Side-chain swaps in a minibinder against a bacterial DUF2218 domain-containing protein

Target, a bacterial DUF2218 domain-containing protein (possibly a single domain of it): MTLLAAHARVATPTPERYVTRLCKHFAHKVEVERDEGHGRIAFPFGTCTLDAEPDTLVMRVEGDDAEAVSRLEDVVTRHLHGFVPAGESLAVTWTAA

Starting minibinder, 81 residues: SRREAIRRARAFLDEANRELERAGRTPEAKRRILREIEEYVRANREAAVALLREEPGLDPERVENATAAELAEISYNLFII

Computed backbone of the complex, before any changes:
Amino acid sequence: MTLLAAHARVATPTPERYVTRLCKHFAHKVEVERDEGHGRIAFPFGTCTLDAEPDTLVMRVEGDDAEAVSRLEDVVTRHLHGFVPAGESLAVTWTAA
Amino acid sequence: SRREAIRRARAFLDEANRELERAGRTPEAKRRILREIEEYVRANREAAVALLREEPGLDPERVENATAAELAEISYNLFII
């Protein structure tokens, strides 16, 4: 069984803030493992990892098929945008691995 | 009570998730779910706002002055998986 993957590198001065917000948000719903600047979110349909790098949030998703990966991309992107402050925006572009 | 209202709003969103899954997650189903959330928000604004205000890190200004349509989008973005 081969996992499919995608990643997105999001330019932001506060990548750690987004790792924290996303992990805390999803911990109400699914299993989340968190370390400083790193998070792993285990959805029923696949896995997302988050890493804070200098001025960059790195998001990675893995799923069993293209539909699962697309769902992970959509869920993670929408939830990220929910935490962006008023008047700001983040550009998210997913690249297949 | 406030806690009871929040629980009911969360239950509504959980059912919306299940409904979307049953419908096959098509663009049409997503649009319908968003409309249903908006209808819920119009009828239950205080509960919807209370639920969103429990979310740490959500800008309070995005919620306090939002239209029902805006609250529905925020709710969809944060709760529909």
């Amino acid at each position: 069984m081969t996992l499919l993957a995608a990643h997105a590198r999001v330019a932001t001065p506060t990548p750690e803030r987004y790792v924290t917000r996303l992990c805390k948000h999803f911990a109400h719903k699914v299993e989340v493992e968190r370390d400083e600047g790193h998070g792993r979110i285990a959805f029923p349909f696949g896995t997302c990892t988050l890493d804070a790098e200098p001025d960059t949030l790195v998001m990675r998703v893995e799923g069993d098929d293209a539909e699962a990966v697309s769902r992970l991309e959509d869920v993670v992107t929408r939830h990220l945008h929910g935490f962006v402050p008023a008047g700001e925006s983040l550009a998210v572009t997913w690249t297949a691995a | 009570s406030r806690r009871e209202a929040i629980r009911r709003a969360r239950a509504f969103l959980d059912e919306a998730n299940r409904e979307l899954e049953r419908a096959g997650r098509t663009p049409e189903a997503k649009r319908r779910i968003l409309r249903e959330i908006e209808e819920y928000v119009r009828a239950n604004r205080e509960a919807a706002v209370a639920l969103l205000r429990e979310e740490p890190g959500l800008d309070p200004e995005r919620v306090e002055n939002a239209t029902a349509a805006e609250l529905a989008e925020i709710s969809y973005n944060l709760f529909i998986i």

The site was mostly helical, comprising target H25, a stretch from R71 to F83, and the loop around A86. Binder residues 76 to 81, at the end of helix 4 and in the tail, lay against it and hydrogen-bonded largely through their backbone. A binder loop carrying E55, D59 and R62 also reached the target, and binder E21 formed a salt bridge with target R71.

All structures were computed, and every verdict on binding came from a prediction of interface quality, not a measurement. Each step was made on, and compared with, the best design so far, called the template.

Step 1, R62L, ranked higher and became the template. The arginine in this binder loop had hydrogen-bonded to the backbone of target H81 and G82, whereas leucine rested against target A86. Binder N77 also gained a backbone-to-backbone hydrogen bond with target H79, so the benefit may have come from the nonpolar contact, a better seating of helix 4, or both.

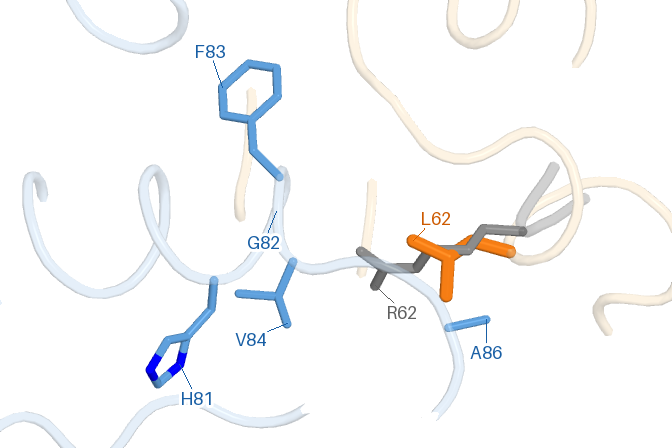
R62L, with the old side chain in gray, the new one in orange, and target H81, G82, F83, V84 and A86 in blue. Each close-up shows one of several predicted models, with close polar atoms joined by dashes; a bond that most other predictions lack is treated as absent in the text.

In step 2, E55D ranked lower and was discarded. Binder E55 had hydrogen-bonded to target H25 and lain against both H25 and F83. Aspartate kept the contacts with H25 but no longer reached F83. Since the charge was unchanged, the extra methylene of glutamate was probably what mattered.

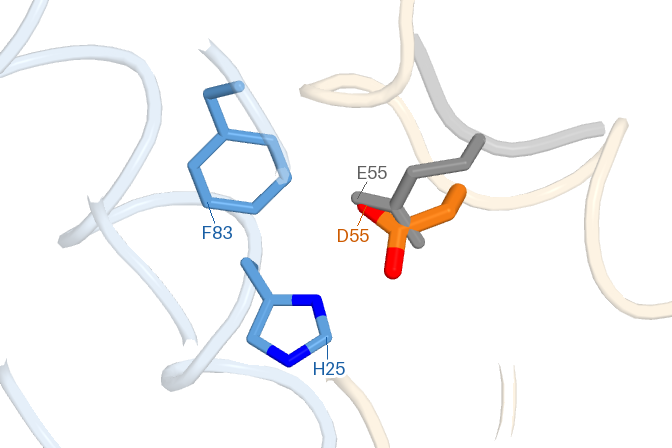
E55D beside target H25 and F83.

Step 3 introduced E61F, which ranked far lower and was not kept. The loop glutamate had only grazed target A86, and with phenylalanine there the binder could not be placed reliably. So slight an original contact did not explain so large a drop.

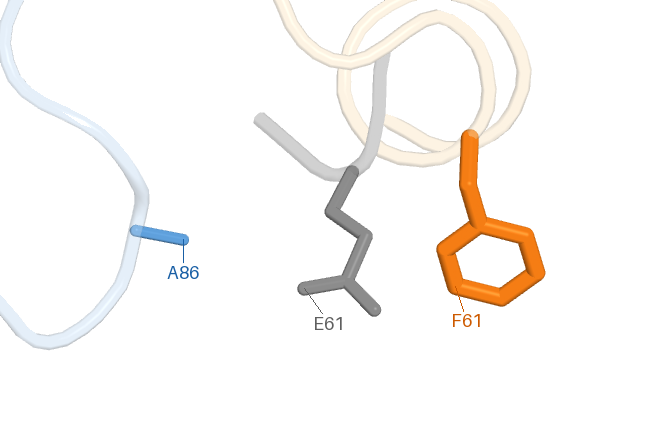
E61F beside target A86.

N77W+I80Y, in step 4, ranked far below the template and was dropped. Binder N77 had lain against target R78 and made backbone hydrogen bonds with target H79, while the backbone of binder I80 bonded to R78. The variant had no dependable bound arrangement. Large aromatic rings may have crowded a segment whose backbone approached the target closely, but the effects of the two swaps could not be separated.

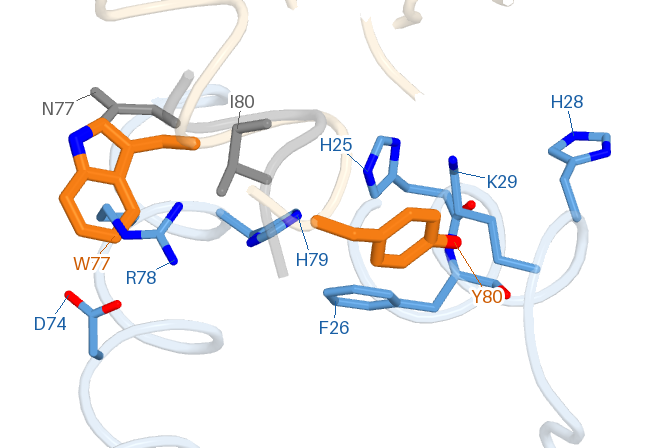
N77W+I80Y laid onto the earlier design's pose, with target residues including H25, K29, D74, R78 and H79.

With I81D in step 5, the design ranked far lower, and the template stood. The binder's terminal isoleucine had nestled against target F45 and V75, with a backbone hydrogen bond to target R71. The prediction found no convincing placement for the variant. A carboxylate is costly to remove from water and presumably suited this nonpolar patch poorly.

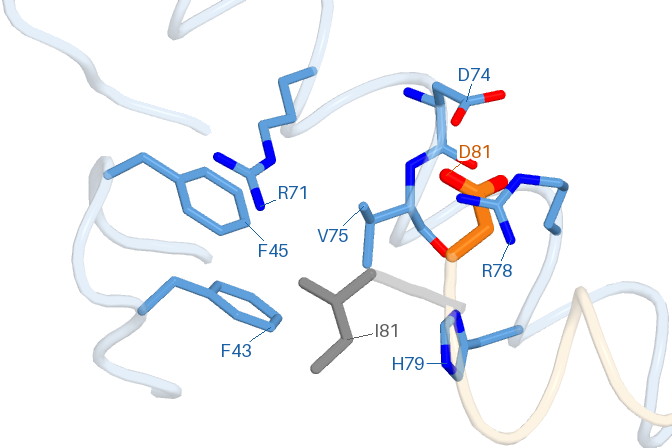
I81D laid onto the earlier design's pose, with target residues including F45, R71, D74 and V75.

Step 6, G57Q, ranked far lower and was set aside. The backbone of binder G57 had hydrogen-bonded to target R17, and after the swap the binding mode was uncertain. Glycine can adopt backbone angles and fit spaces that other residues cannot, and the loop may have relied on either property.

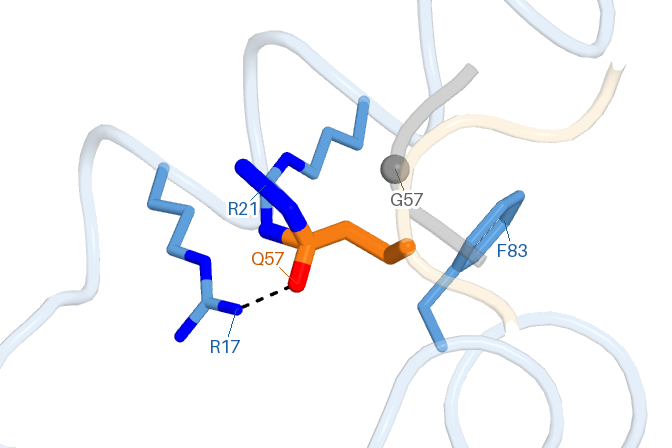
G57Q near target R17, R21 and F83.

In step 7, L58V ranked higher and was carried forward. Leucine at this loop position had only brushed target G82 and F83, but valine settled against F83. The shorter, beta-branched side chain perhaps fitted more neatly beside the aromatic ring, showing that a smaller residue can make the closer contact.

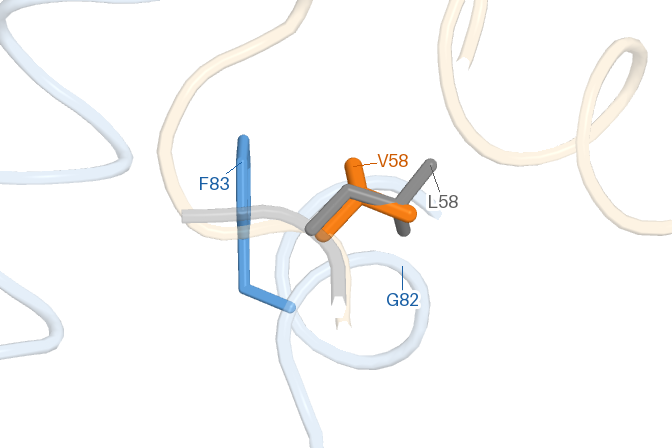
L58V beside target G82 and F83.

Step 8 combined L62R+Y76F and ranked higher, giving a new template. In place of leucine's contact with target A86 alone, the restored arginine lay along P85 and A86 and hydrogen-bonded to the backbone of target H81, G82 and V84. Binder F76 kept tyrosine's packing and backbone hydrogen bond with target R78, so those contacts did not need the hydroxyl. Elsewhere, binder K30 gained a salt bridge with target D74.

Neither swap could be credited alone. Because leucine had outranked arginine in step 1, either arginine fitted better in the altered binder, or Y76F outweighed the cost of its return.

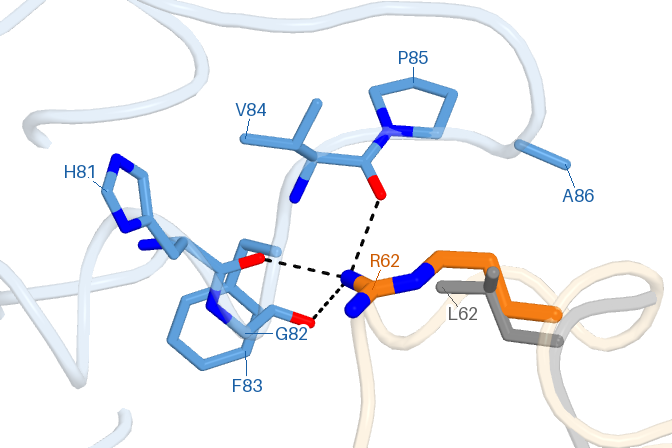
L62R beside the target stretch from H81 to A86.

D59N+I80L followed in step 9, ranked far lower and was not retained. Binder D59 had touched target P85 and hydrogen-bonded to the backbone of A86, and binder I80 had bonded through its backbone to target R78. No trustworthy complex emerged. Both swaps looked conservative, one removing a charge and the other moving a branch point, and either could have been responsible.

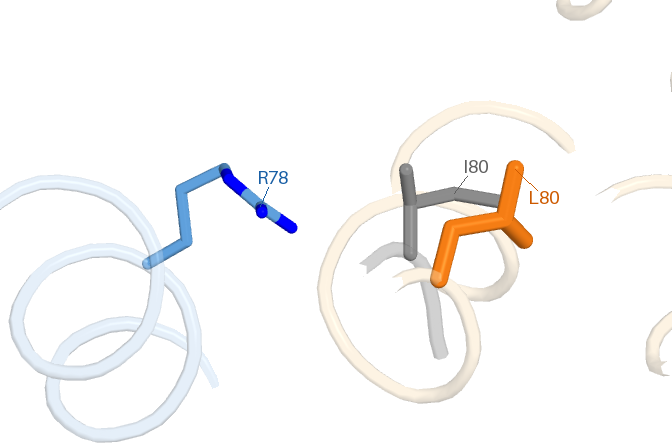
I80L beside target R78.

Step 10, F76A, ranked far below the template, which was kept. Binder F76 had leaned on target R78 and made a backbone hydrogen bond to it, and the alanine variant could not be positioned with any certainty. Alanine retains the backbone groups, so the likelier loss was the ring, which offers a broad surface for an arginine to lie against.

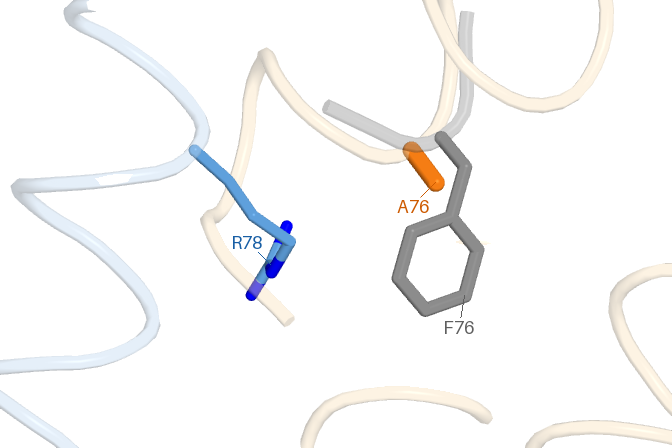
F76A laid onto the earlier design's pose, with target R78.

In step 11, I80V ranked far lower and was rejected. Valine made the same backbone hydrogen bond to target R78 as isoleucine had. The contacts therefore did not explain why removing a single methyl group from the binder's tail cost so much.

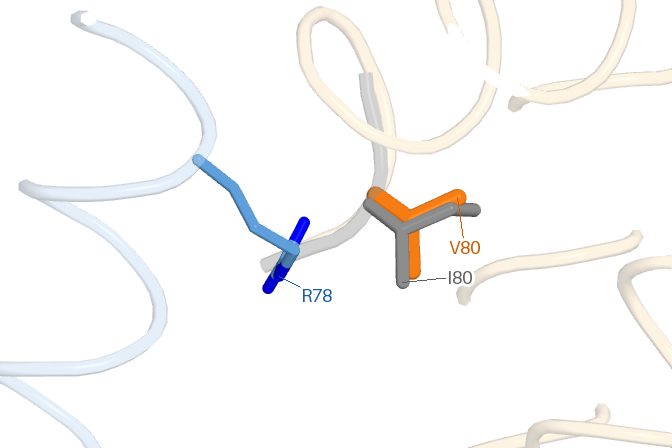
I80V beside target R78.

The swap in step 12 was N77D, which ranked far lower and left the template unchanged. Binder N77 had rested against target R78, with backbone hydrogen bonds to target H79, but the variant found no reliable seat. Aspartate is nearly the same shape as asparagine, which pointed to the added charge or the lost amide donor as the cause. A nearby target arginine was not enough to make an acid favorable here.

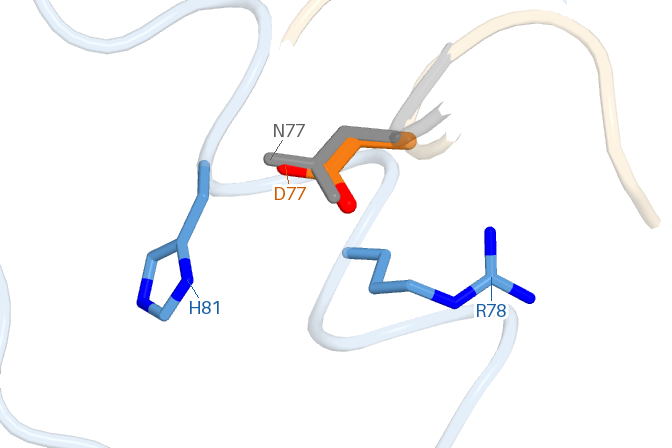
N77D laid onto the earlier design's pose, with target R78 and H81.

R62E+F79L ranked far lower in step 13 and was discarded. Binder R62 had bonded to the backbone of target H81, G82 and V84 and lain along P85 and A86, while binder F79 had only skimmed target H25, K29 and H79. The variant's placement was unresolved. Glutamate cannot donate hydrogen bonds to backbone carbonyls as arginine does, a plausible cause, although the loss of the F79 ring may also have contributed.

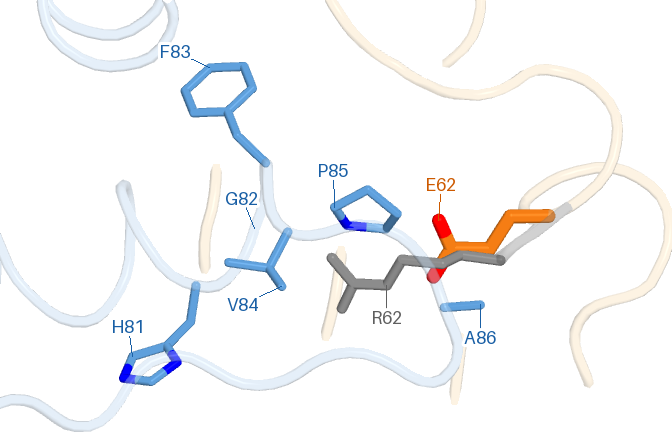
R62E beside the target stretch from H81 to A86.

Step 14, I74L, ranked higher and was adopted as the template. Isoleucine at this helix 4 position had made no consistent target contact, whereas leucine reached target G82. Glycine leaves a helix surface exposed, and leucine, branching farther from the backbone, may have covered it better. The gain came even though binder L78 lost its packing against target H25 and binder I81 lost its backbone hydrogen bond to target R71.

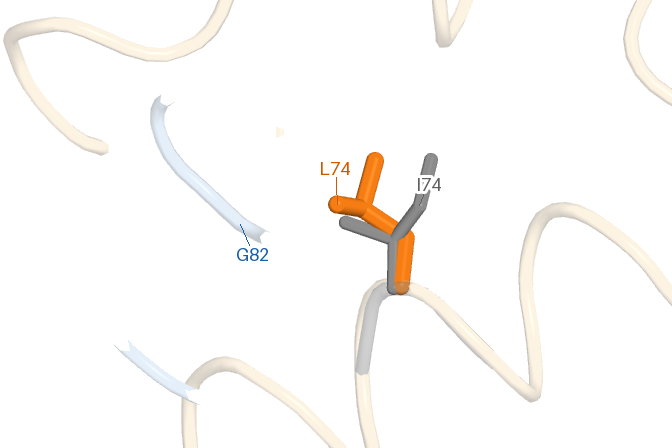
I74L beside target G82.

With G57V, step 15 ranked far lower and was not carried forward. Valine lay against target R21 and F83, replacing glycine's backbone hydrogen bond to R17. Along the binder loop, P56 lost its backbone bond to target R21, V58 its contact with target F83, and R62 its contact with target P85. New contacts of binder L78 with target H79 and binder I81 with target R71 did not compensate. Together with G57Q, this suggested that a side chain here, polar or not, disturbed the loop.

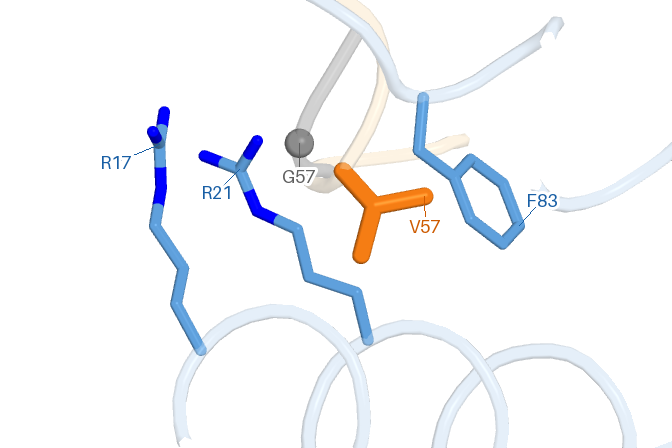
G57V near target R17, R21 and F83.

Step 16 applied F76A to the template now carrying L74; it ranked far lower and was dropped. As in step 10, removing the ring that lay against target R78 left no credible bound arrangement. The added contact at target G82 apparently could not stand in for it.

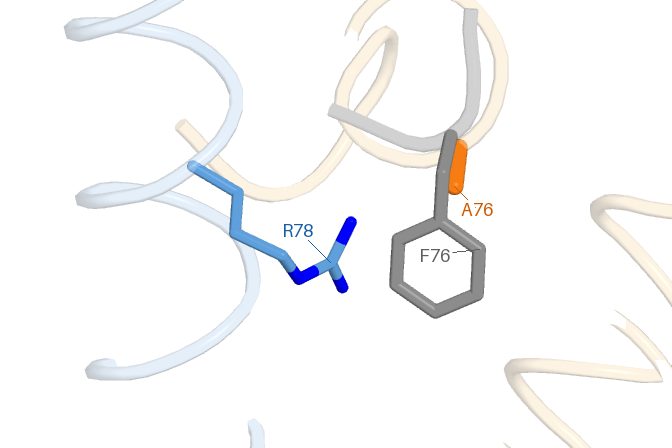
F76A laid onto the earlier design's pose, beside target R78.

In step 17, L20Y+P56A ranked about level with the template, which stayed in place. Binder position 20, in helix 1, made no lasting target contact with either residue. Binder P56 had made a backbone hydrogen bond to target R21, whereas alanine only brushed target H25 and F83, and binder G57 took up a bond to R21.

Binder R25 moved away from the like-charged target R78 and gained a salt bridge with target E67, and binder L78 met target H79. However, binder K30 lost its salt bridge with target D74, and binder E55 its hydrogen bond to target H25. These gains and losses may have cancelled.

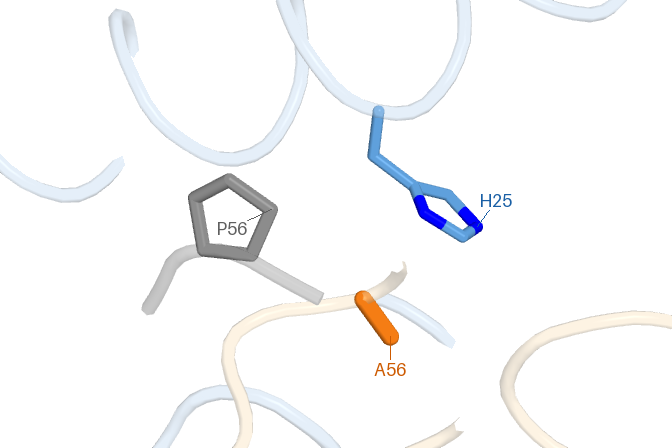
P56A, with the old binder laid onto the new pose, near target H25.

A16L, in step 18, ranked about the same and was not adopted. Neither residue at this helix 1 position engaged the target consistently. Binder I81 regained its backbone hydrogen bond to target R71 without evident benefit, which agreed with step 14 in suggesting that this bond mattered little.

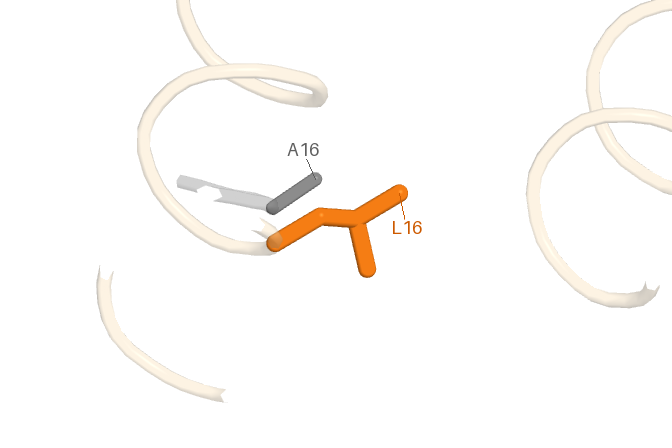
A16L, with no target residue close enough to be drawn.

Step 19, I80Q, ranked lower and was not kept. Glutamine preserved the backbone hydrogen bond to target R78. Binder L78 and I81 gained backbone bonds to target K29 and R71, respectively, and binder R25 drew away from target R78. These seemingly helpful changes did not explain the decline. Polar glutamine cost less than nonpolar valine had on an earlier template, so hydrophobicity alone was unlikely to account for the preference for isoleucine.

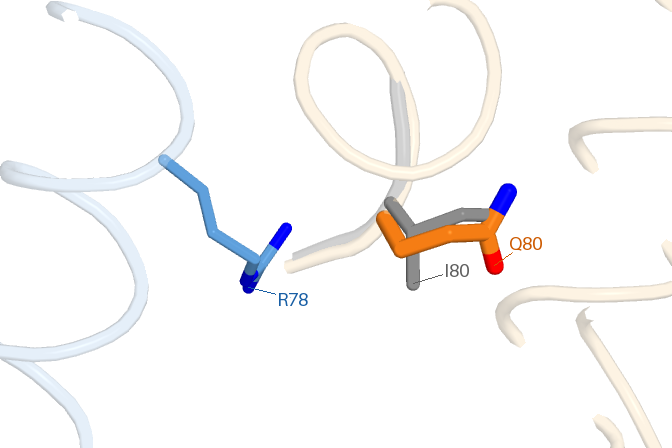
I80Q beside target R78.

The best design overall was the template from step 14: SRREAIRRARAFLDEANRELERAGRTPEAKRRILREIEEYVRANREAAVALLREEPGVDPERVENATAAELAELSFNLFII

It differed from the start by L58V+I74L+Y76F, position 62 having returned to arginine. It ranked far higher than the starting design, and its interface was predicted with confidence.

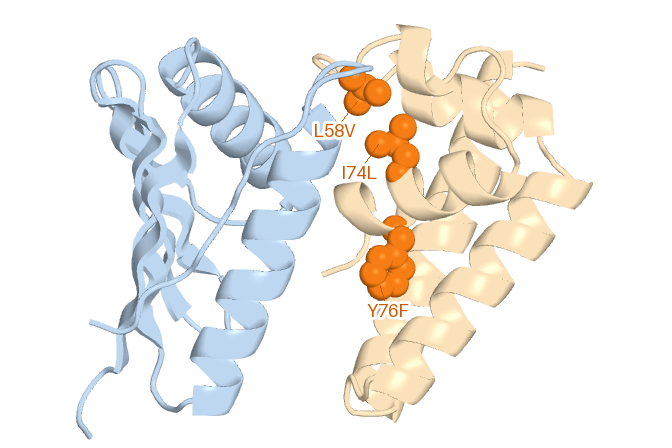
The whole final complex, with the target in pale blue, the binder in pale orange and the side chains that differ from the start as orange spheres.

Against this target, the predictions favored a binder whose helix 4 and tail brought their backbone close to target H25, R78 and H79. On the binder, they favored an aromatic ring at 76 and a neutral asparagine at 77 against target R78, leucine at 74 over target G82, and nonpolar isoleucine at 81 on target F45 and V75. Isoleucine was also preferred at 80, for reasons the contacts did not reveal. Binder L78, on target G82 and F83, and F79, on target H25, belonged to the interface but were never tested alone, nor were the salt bridges from binder E21 and K30 to target R71 and D74.

In the binder loop, the predictions favored glutamate over aspartate at 55, glycine at 57 and a compact valine at 58 beside target F83. Position 62 accepted either arginine, bonding to the target backbone, or leucine, resting on target A86. The swaps to avoid were acids at binder 77 or 81, a side chain at 57, loss of the ring at 76, phenylalanine at 61 and replacement of I80. N77W, D59N, R62E and F79L were disfavored only as members of pairs, so their individual effects remained unknown.